The target is the tail terminator from Methylobacteriaceae.

Target sequence: MIRLPSASNDVVWIDLFPGVRVRVRPHTVAAIIVARADAGKVFRADEANADPQTGAKATSAMVRSLARFAIIEWEGVGGEDDLPAEVTLDGIDALMSVWPAYDGFERLYVGPALSGEAEKNG

Starting binder sequence: SEEEREELKLQLELLQRVKERIEKEKPTPEEIDKIAEEEFEKIKKENGVPDDSPFSGFAKHLILIAKILPGDEEGTKIFLRYLKNQIKFIKKQL

Predicted complex (target, then binder):
């Protein structure tokens, strides 16, 4: 008898940097596949040339794709009126343009998701 | 600067070693990120490079790229093209 892994419904908070945290869904195989496809588009767009930034652009596409999938709540993110901003796709993209937030999300969410995906595929 | 030049030389060495290993050993697509990790560790030991150095950041990003590409022959071809282009870019700066 093979015991299937139970689906994790643990939505957790991760601290991106001091004063800013996001609440995230656990990654899924489908989300990883979509994010890899988004990164793949960047590499394919650079097929005929040698854009030195292609790697960084592809990595950014991966990170942003997973952020759009995963982030459902946040704290420490304000709008133009200094009131708490709602979590929207445009808001998530804006947050990922802030280097400490991007770095925190890549390190704390994306890295583990890719390591878990590799083990599942093995 | 001299520090920037030495950094570029380390980056170039890593890229060349990874590309040459892939071309010679013909690894499965699933083995490519391990090759990048192994060559990073070797260069790190050979040169006494700290884990928080710019070179280590560059190497970790290269390994991440290997992990985000598809684990098939198309992904390998894309990665080899990426390596070739980065080598060319760094050589122009040296």
């Amino acid at each position: 008898m093979i015991r299937l892994p139970s689906a994790s419904n643990d939505v957790v908070w991760i601290d991106l940097f001091p004063g800013v945290r996001v609440r995230v869904r656990p990654h899924t195989v489908a989300a990883i596949i979509v994010a890899r496809a988004d990164a793949g588009k960047v590499f394919r767009a650079d097929e005929a040339n040698a854009d030195p930034q292609t790697g960084a652009k592809a990595t950014s596409a991966m990170v942003r794709s997973l952020a759009r999938f995963a982030i459902i709540e946040w704290e420490g993110v304000g709008g133009e009126d200094d009131l708490p901003a709602e979590v929207t796709l445009d808001g998530i993209d804006a947050l990922m343009s802030v280097w400490p937030a991007y770095d925190g999300f890549e390190r704390l969410y994306v890295g583990p998701a890719l390591s878990g995906e590799a083990e599942k595929n093995g | 600067s001299e520090e920037e030049r030495e950094e570029l030389k380390l980056q170039l060495e890593l890229l060349q070693r990874v590309k040459e290993r892939i071309e010679k050993e013909k690894p499965t697509p699933e083995e490519i990120d391990k090759i990048a990790e192994e060559e990073f560790e070797k260069i790190k030991k050979e040169n006494g490079v700290p884990d928080d150095s710019p070179f280590s950041g560059f190497a970790k990003h290269l390994i991440l790229i290997a992990k985000i590409l598809p684990g098939d022959e198309e992904g390998t071809k894309i990665f080899l093209r990426y390596l070739k282009n980065q080598i060319k870019f760094i050589k122009k700066q040296l």

All structures and binding changes described here are computational predictions, not laboratory measurements.

## Round 1: F89->Y

Would you say that F89->Y, in the binder's helix 4, makes it a weaker predicted binder?

Result: Not weaker, just about equivalent. Tyrosine rests against the target's P52 as phenylalanine does. Both offer a flat ring to the proline, and the added hydroxyl finds no partner on the target. The starting sequence remains the working design.

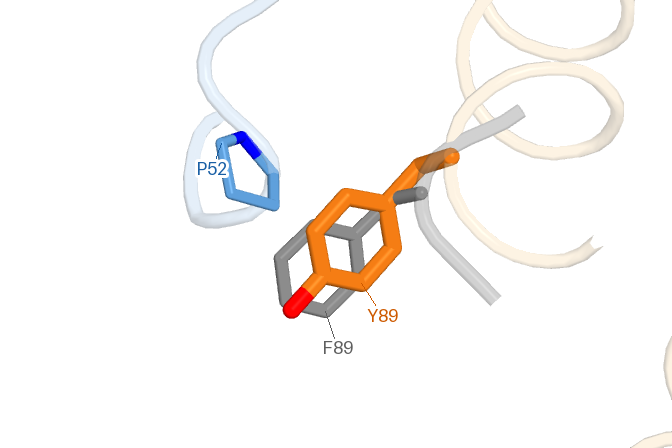
F89->Y beside the target's P52, with the old side chain in gray, the new one in orange and target residues in blue. Here and below, any dashes link polar atoms that lie close in one sampled model; a bond that most other predictions lack is treated as absent in the text.

## Round 2: L69->E

If you try L69->E in helix 3, what outcome do you anticipate?

Result: A steep decline in predicted binding. Leucine lies against the target's F43, whereas the glutamate variant has no reliably modelled position on the target. Burying a charge against an aromatic ring is a likely cost, though the uncertain structure cannot confirm it. L69 stays.

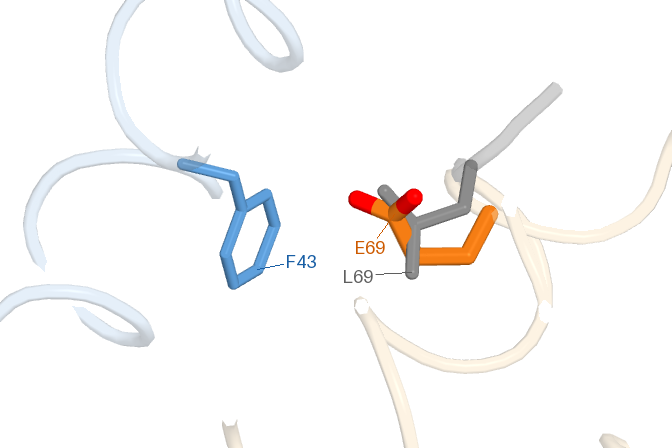
L69->E, shown with the target's F43.

## Round 3: R81->V

Is the R81->V variant, altered in helix 4, predicted to bind less well than the working design?

Result: No, about as well. Arginine reaches the target's E47, while the shorter valine makes no consistent contact with the target. That suggests the E47 contact contributes little here. With nothing gained, R81 is retained.

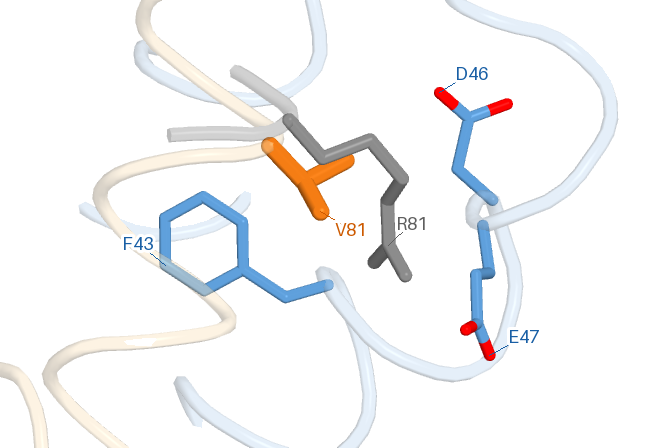
R81->V near the target's F43, D46 and E47.

## Round 4: P70->R

Does P70->R, in the loop after helix 3, favor or disfavor predicted binding?

Result: It favors binding. Proline has no lasting contact with the target, but R70 hydrogen-bonds to the backbone of the target's L114 and uses its own backbone to bond with the target's R36. Nearby, the binder's I68 takes over from K67 in making a backbone hydrogen bond to R36, and loses contact with the target's A58.

Arginine's reach and hydrogen-bond donors plausibly let this loop engage the target. The variant becomes the working design.

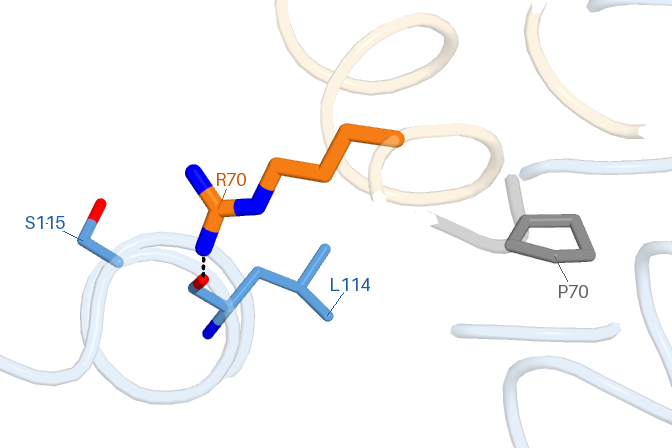
P70->R beside the target's L114 and S115, with the old binder overlaid on the new pose.

## Round 5: K67->I

Do you expect K67->I, in helix 3, to weaken binding?

Result: Yes, predicted binding is much weaker. Isoleucine leans on the target's L114 just as lysine does, but the backbones of the binder's I68 and R70 lose their hydrogen bonds to the target's R36. A new salt bridge from binder D72 to target R44 and a hydrogen bond from binder N85 to target N49 do not compensate.

The branched side chain may shift the end of the helix, disturbing its neighbors while preserving its own contact. K67 stays.

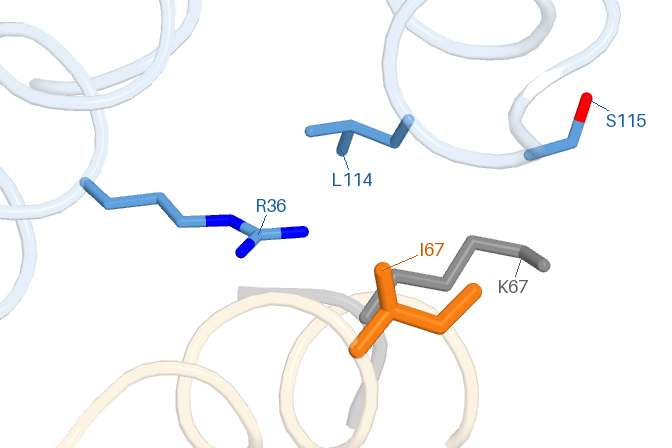
K67->I among the target's R36, L114 and S115.

## Round 6: R81->I and Q86->M

What do you anticipate from making R81->I and Q86->M together in helix 4?

Result: A decline in predicted binding. Position 81 trades a glancing contact with the target's E47 for packing against its N49, while M86 only grazes the target's P52, as Q86 does in the working design. The binder's N85 gains a hydrogen bond to the N49 backbone, but its L64 parts from the target's E106.

Hydrophobic side chains may be a poor match for this largely polar target loop, although the effects of the two mutations cannot be separated. Neither is kept.

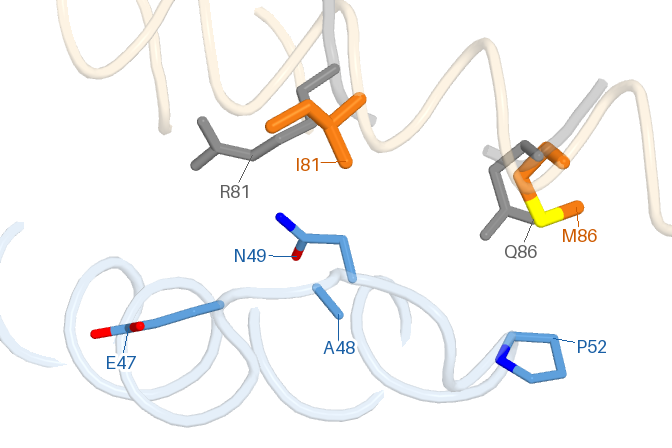
R81->I and Q86->M alongside the target's E47, A48, N49 and P52.

## Round 7: R70->I

Does the loop variant R70->I bind less well than the working design in the prediction?

Result: Yes, less well. Arginine's hydrogen bonds with the target's R36 and L114 give way to a faint contact with R36. The binder's K67 also comes away from L114, although its D72 gains a salt bridge to the target's R44. Isoleucine's side chain cannot donate a hydrogen bond, which probably contributes to the loss. R70 remains.

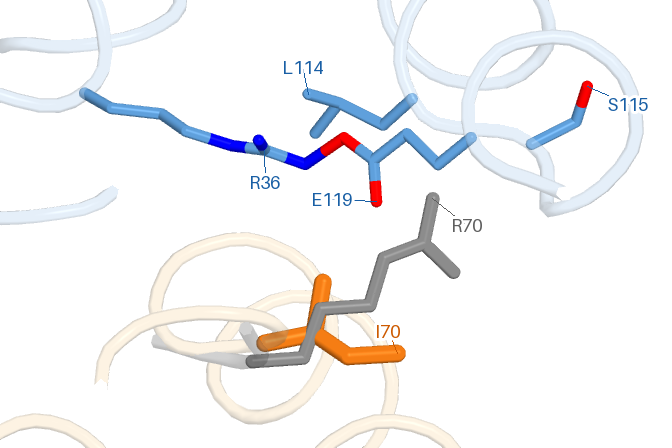
R70->I with the target's R36, L114, S115 and E119.

## Round 8: R70->N

Is R70->N expected to favor or disfavor binding?

Result: It disfavors predicted binding. Asparagine makes neither of arginine's hydrogen bonds and merely brushes the target's R36, and the binder's I68 loses its backbone bond to that residue too. Since proline, isoleucine and asparagine all fare worse than arginine, the position seems to need length as well as polarity. The working design is unchanged.

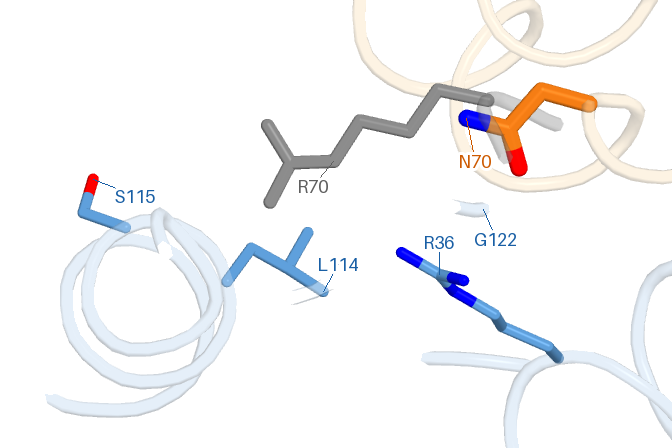
R70->N with the target's R36, L114, S115 and G122.

## Round 9: E30->S and K77->R

Would pairing E30->S in helix 2 with K77->R in helix 4 make a weaker predicted binder?

Result: Not weaker; stronger, in fact. Neither position holds a consistent contact with the target before or after, so the contacts do not explain the gain. The pair removes a negative charge and exchanges one positive side chain for another, but neither mutation can be credited individually. Both enter the working design.

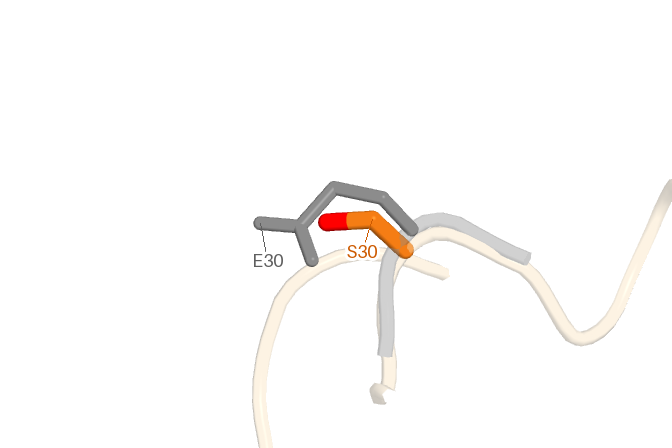
E30->S, with no target residue near enough to be drawn.

## Round 10: E74->F

Suppose you try E74->F in helix 4: what happens to predicted binding?

Result: It declines sharply. Glutamate forms a salt bridge with the target's R44, and phenylalanine packs against that arginine instead. Aromatic rings can pair well with arginine, but here the packing appears to be a poor substitute for an opposite charge. E74 stays.

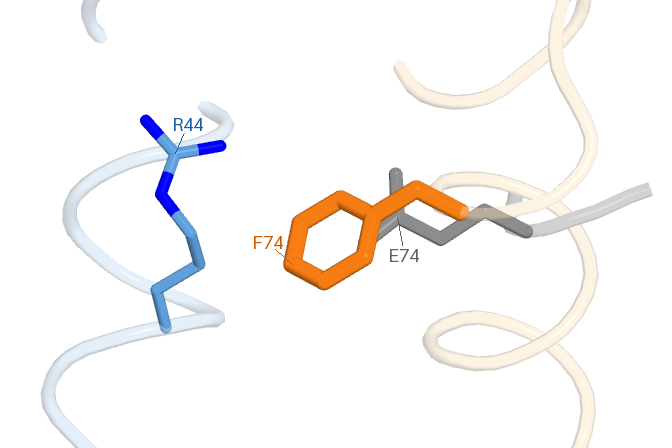
E74->F next to the target's R44.

## Round 11: I65->L

Is the I65->L variant, altered in helix 3, expected to bind less well than the working design?

Result: Yes, predicted binding is weaker. Isoleucine fits against the target's F43, G55 and T59, while leucine keeps F43 and G55 but misses T59. The binder's I68 also loses the target's A39 and T59, and R70 loses its backbone hydrogen bond to the target's R36.

The two side chains have the same size but branch at different points, so shape seems to matter in this close-packed patch. I65 is retained.

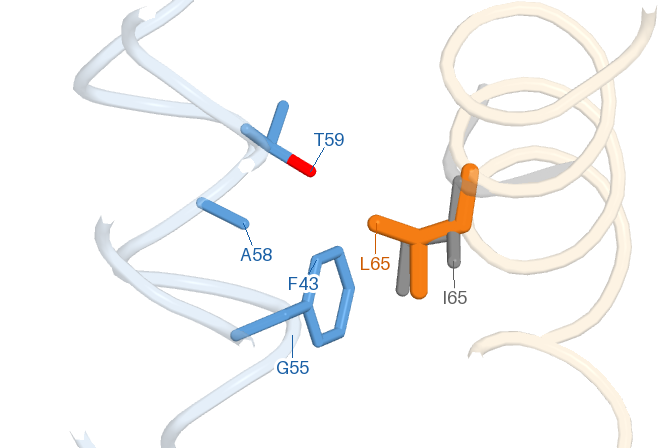
I65->L among the target's F43, G55, A58 and T59.

## Round 12: R81->G

Does R81->G work for or against predicted binding?

Result: Against it. Arginine lightly touches the target's F43, E47 and N49, and glycine keeps only a trace of the N49 contact. A new salt bridge from the binder's R77 to E47 does not make up the difference.

Valine is tolerated in round 3 without a consistent target contact, so lost contacts are an unconvincing explanation. Glycine's flexibility may instead loosen helix 4. R81 stays.

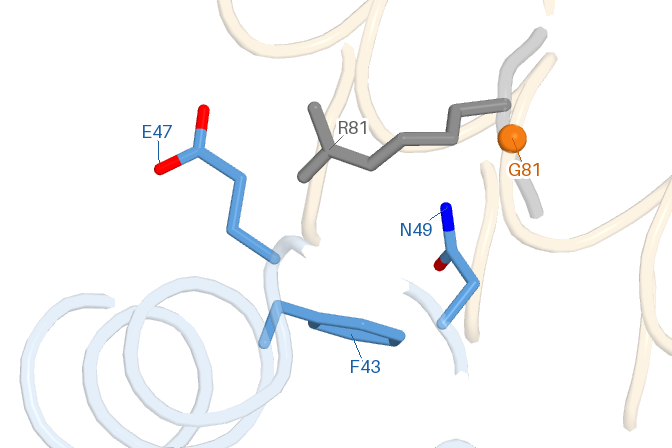
R81->G near the target's F43, E47 and N49.

## Round 13: G71->M

Would you predict a weaker binder after the loop mutation G71->M?

Result: No, a stronger one is predicted. Glycine has no regular contact with the target, whereas methionine lies against the target's R36. Its long, flexible, nonpolar side chain suits the hydrocarbon stretch of an arginine, and this added packing probably outweighs the loss of R70's backbone hydrogen bond to R36. M71 joins the working design.

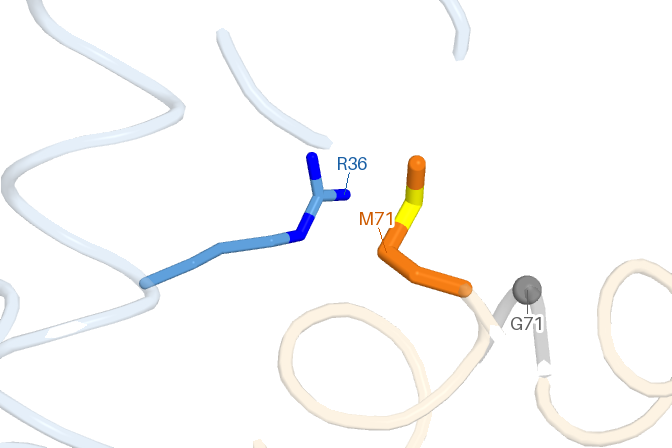
G71->M beside the target's R36.

## Round 14: E74->L

What outcome do you anticipate if you try E74->L?

Result: A decline in predicted binding. In the current working design, E74 only just reaches the target's R44, and leucine has no consistent contact at all. So small a change in contact hardly explains the decline, but opposite charges attract over a distance, and leucine gives up that attraction. E74 is kept.

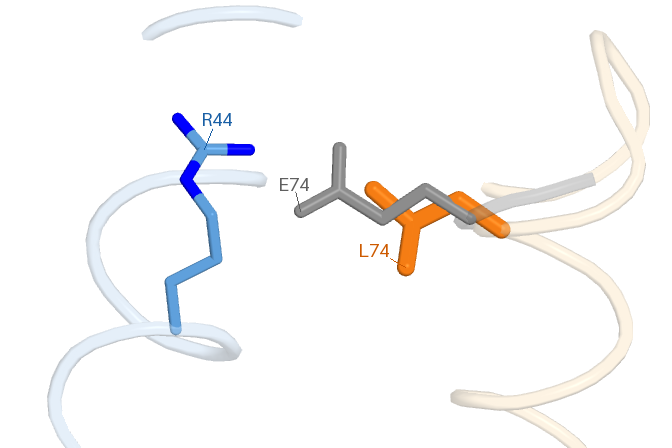
E74->L near the target's R44.

## Round 15: E74->I and R81->K

With both E74->I and R81->K, is the variant predicted to bind less well than the working design?

Result: Yes, far less well. Isoleucine loses glutamate's marginal contact with the target's R44. K81 preserves the hydrogen bond that R81 now makes to the backbone of the target's E47, but the binder's Q86 loses its bond to the backbone of the target's P52.

The decline fits the other replacements of E74, though the lysine may share responsibility. Both mutations are dropped.

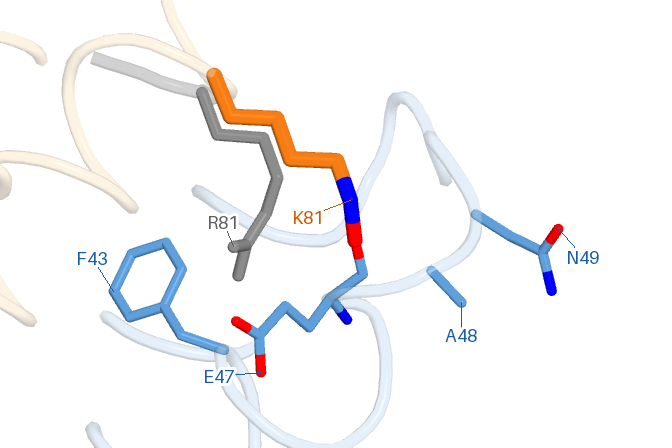
R81->K with the target's F43, E47, A48 and N49.

## Round 16: E74->R

Should E74->R favor or disfavor binding in the model?

Result: It strongly disfavors predicted binding. Where glutamate grazes the target's R44, arginine presses against it, bringing like charges together despite also forming a salt bridge with the target's E47. The binder's I78, R81 and Y82 gain contacts with the target's E47, A48 and N49, respectively. Meanwhile, binder H61 loses target G55 and A56, and binder L64 loses target E106.

Charge repulsion and a shift toward helix 4 at the expense of helix 3 could both contribute. E74 remains.

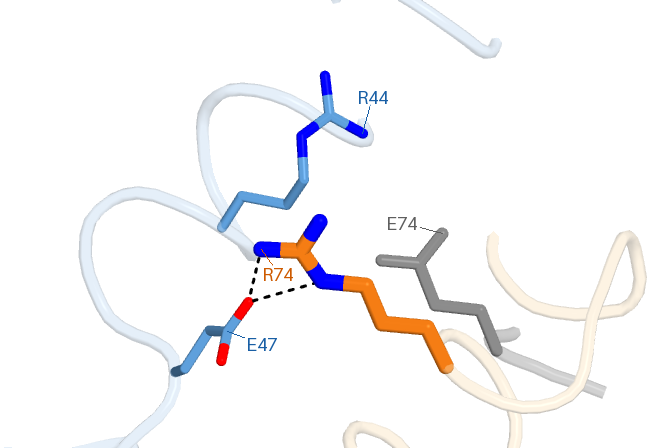
E74->R with the target's R44 and E47.

## Round 17: E74->V

Do you think E74->V makes a weaker predicted binder?

Result: Yes, a weaker one. Valine does not maintain even glutamate's light contact with the target's R44. Aromatic, aliphatic and positive replacements all fall short here, which points to the missing negative charge as a common cause. The working design keeps E74.

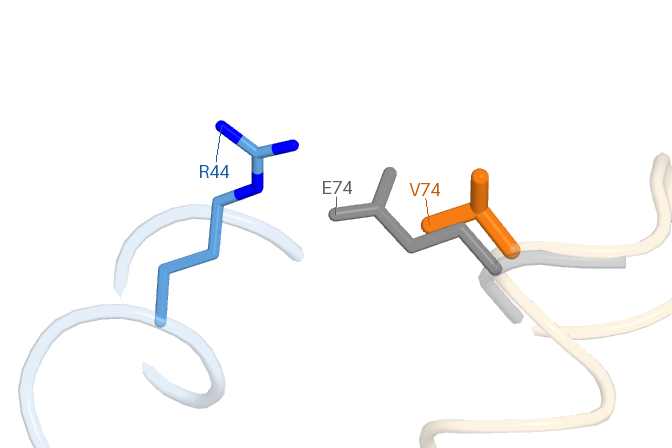
E74->V near the target's R44.

## Round 18: Q86->D

If you try Q86->D in helix 4, what do you expect for binding?

Result: A large predicted decline. Glutamine hydrogen-bonds to the backbone of the target's P52, whereas aspartate makes no lasting contact with the target. A proline backbone can only accept a hydrogen bond. Aspartate is shorter than glutamine and, when charged, has no side-chain donor, which likely accounts for part of the loss. Q86 stays.

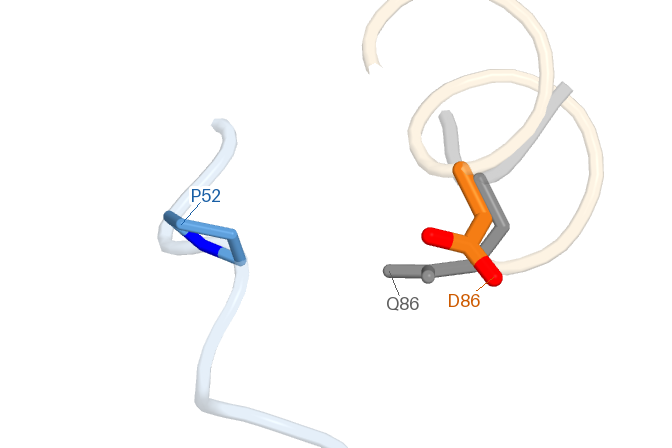
Q86->D beside the target's P52.

## The final design

The best design is the working design from round 13, carrying E30->S, P70->R, G71->M and K77->R. It is predicted to bind far better than the starting sequence, and its interface is modelled with confidence.

Final binder sequence: SEEEREELKLQLELLQRVKERIEKEKPTPSEIDKIAEEEFEKIKKENGVPDDSPFSGFAKHLILIAKILRMDEEGTRIFLRYLKNQIKFIKKQL

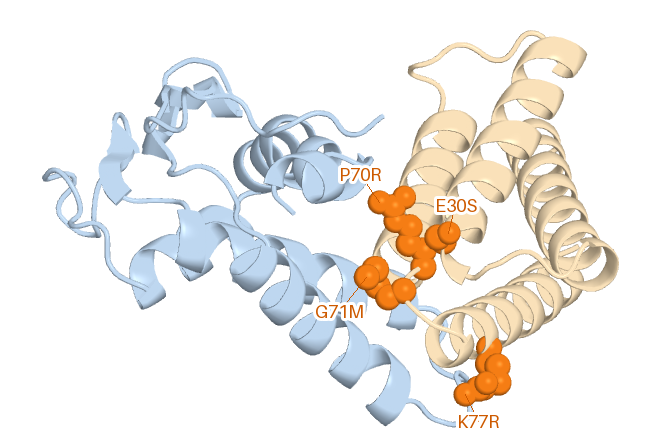
The whole final complex, with the target in pale blue, the binder in pale orange and side chains that differ from the start as orange spheres.

## What this target wants from a binder

The predictions favor a closely fitted hydrophobic core. The binder's I65, L69 and I78 gather around the target's F43, while I65 also meets G55 and T59, and I68 covers the target's A39, T59 and M62. Binder H61, L64 and Y82 extend the interface across target G55, A56, T59 and E106, though, like I68 and I78, they are never mutated here.

At the end of helix 3 and in the following loop, the predictions favor long, flexible side chains. The binder's K67 lies against the target's L114, and R70 hydrogen-bonds to the L114 backbone, despite sitting near the like-charged target R36. M71 packs against R36, which also bonds to the backbones of K67 and I68.

Along the binder's helix 4, they favor glutamate at 74, near the target's R44, and a hydrogen-bond donor such as glutamine at 86, facing the target's P52. Either phenylalanine or tyrosine serves at 89, and position 81 accepts arginine or valine. S30 and R77 are favored as a pair, for reasons the contacts leave open.

In the binder, the predictions argue against glutamate at 69, leucine at 65, isoleucine at 67, shorter side chains at 70, glycine at 81, aspartate at 86, and hydrophobic or positive residues at 74.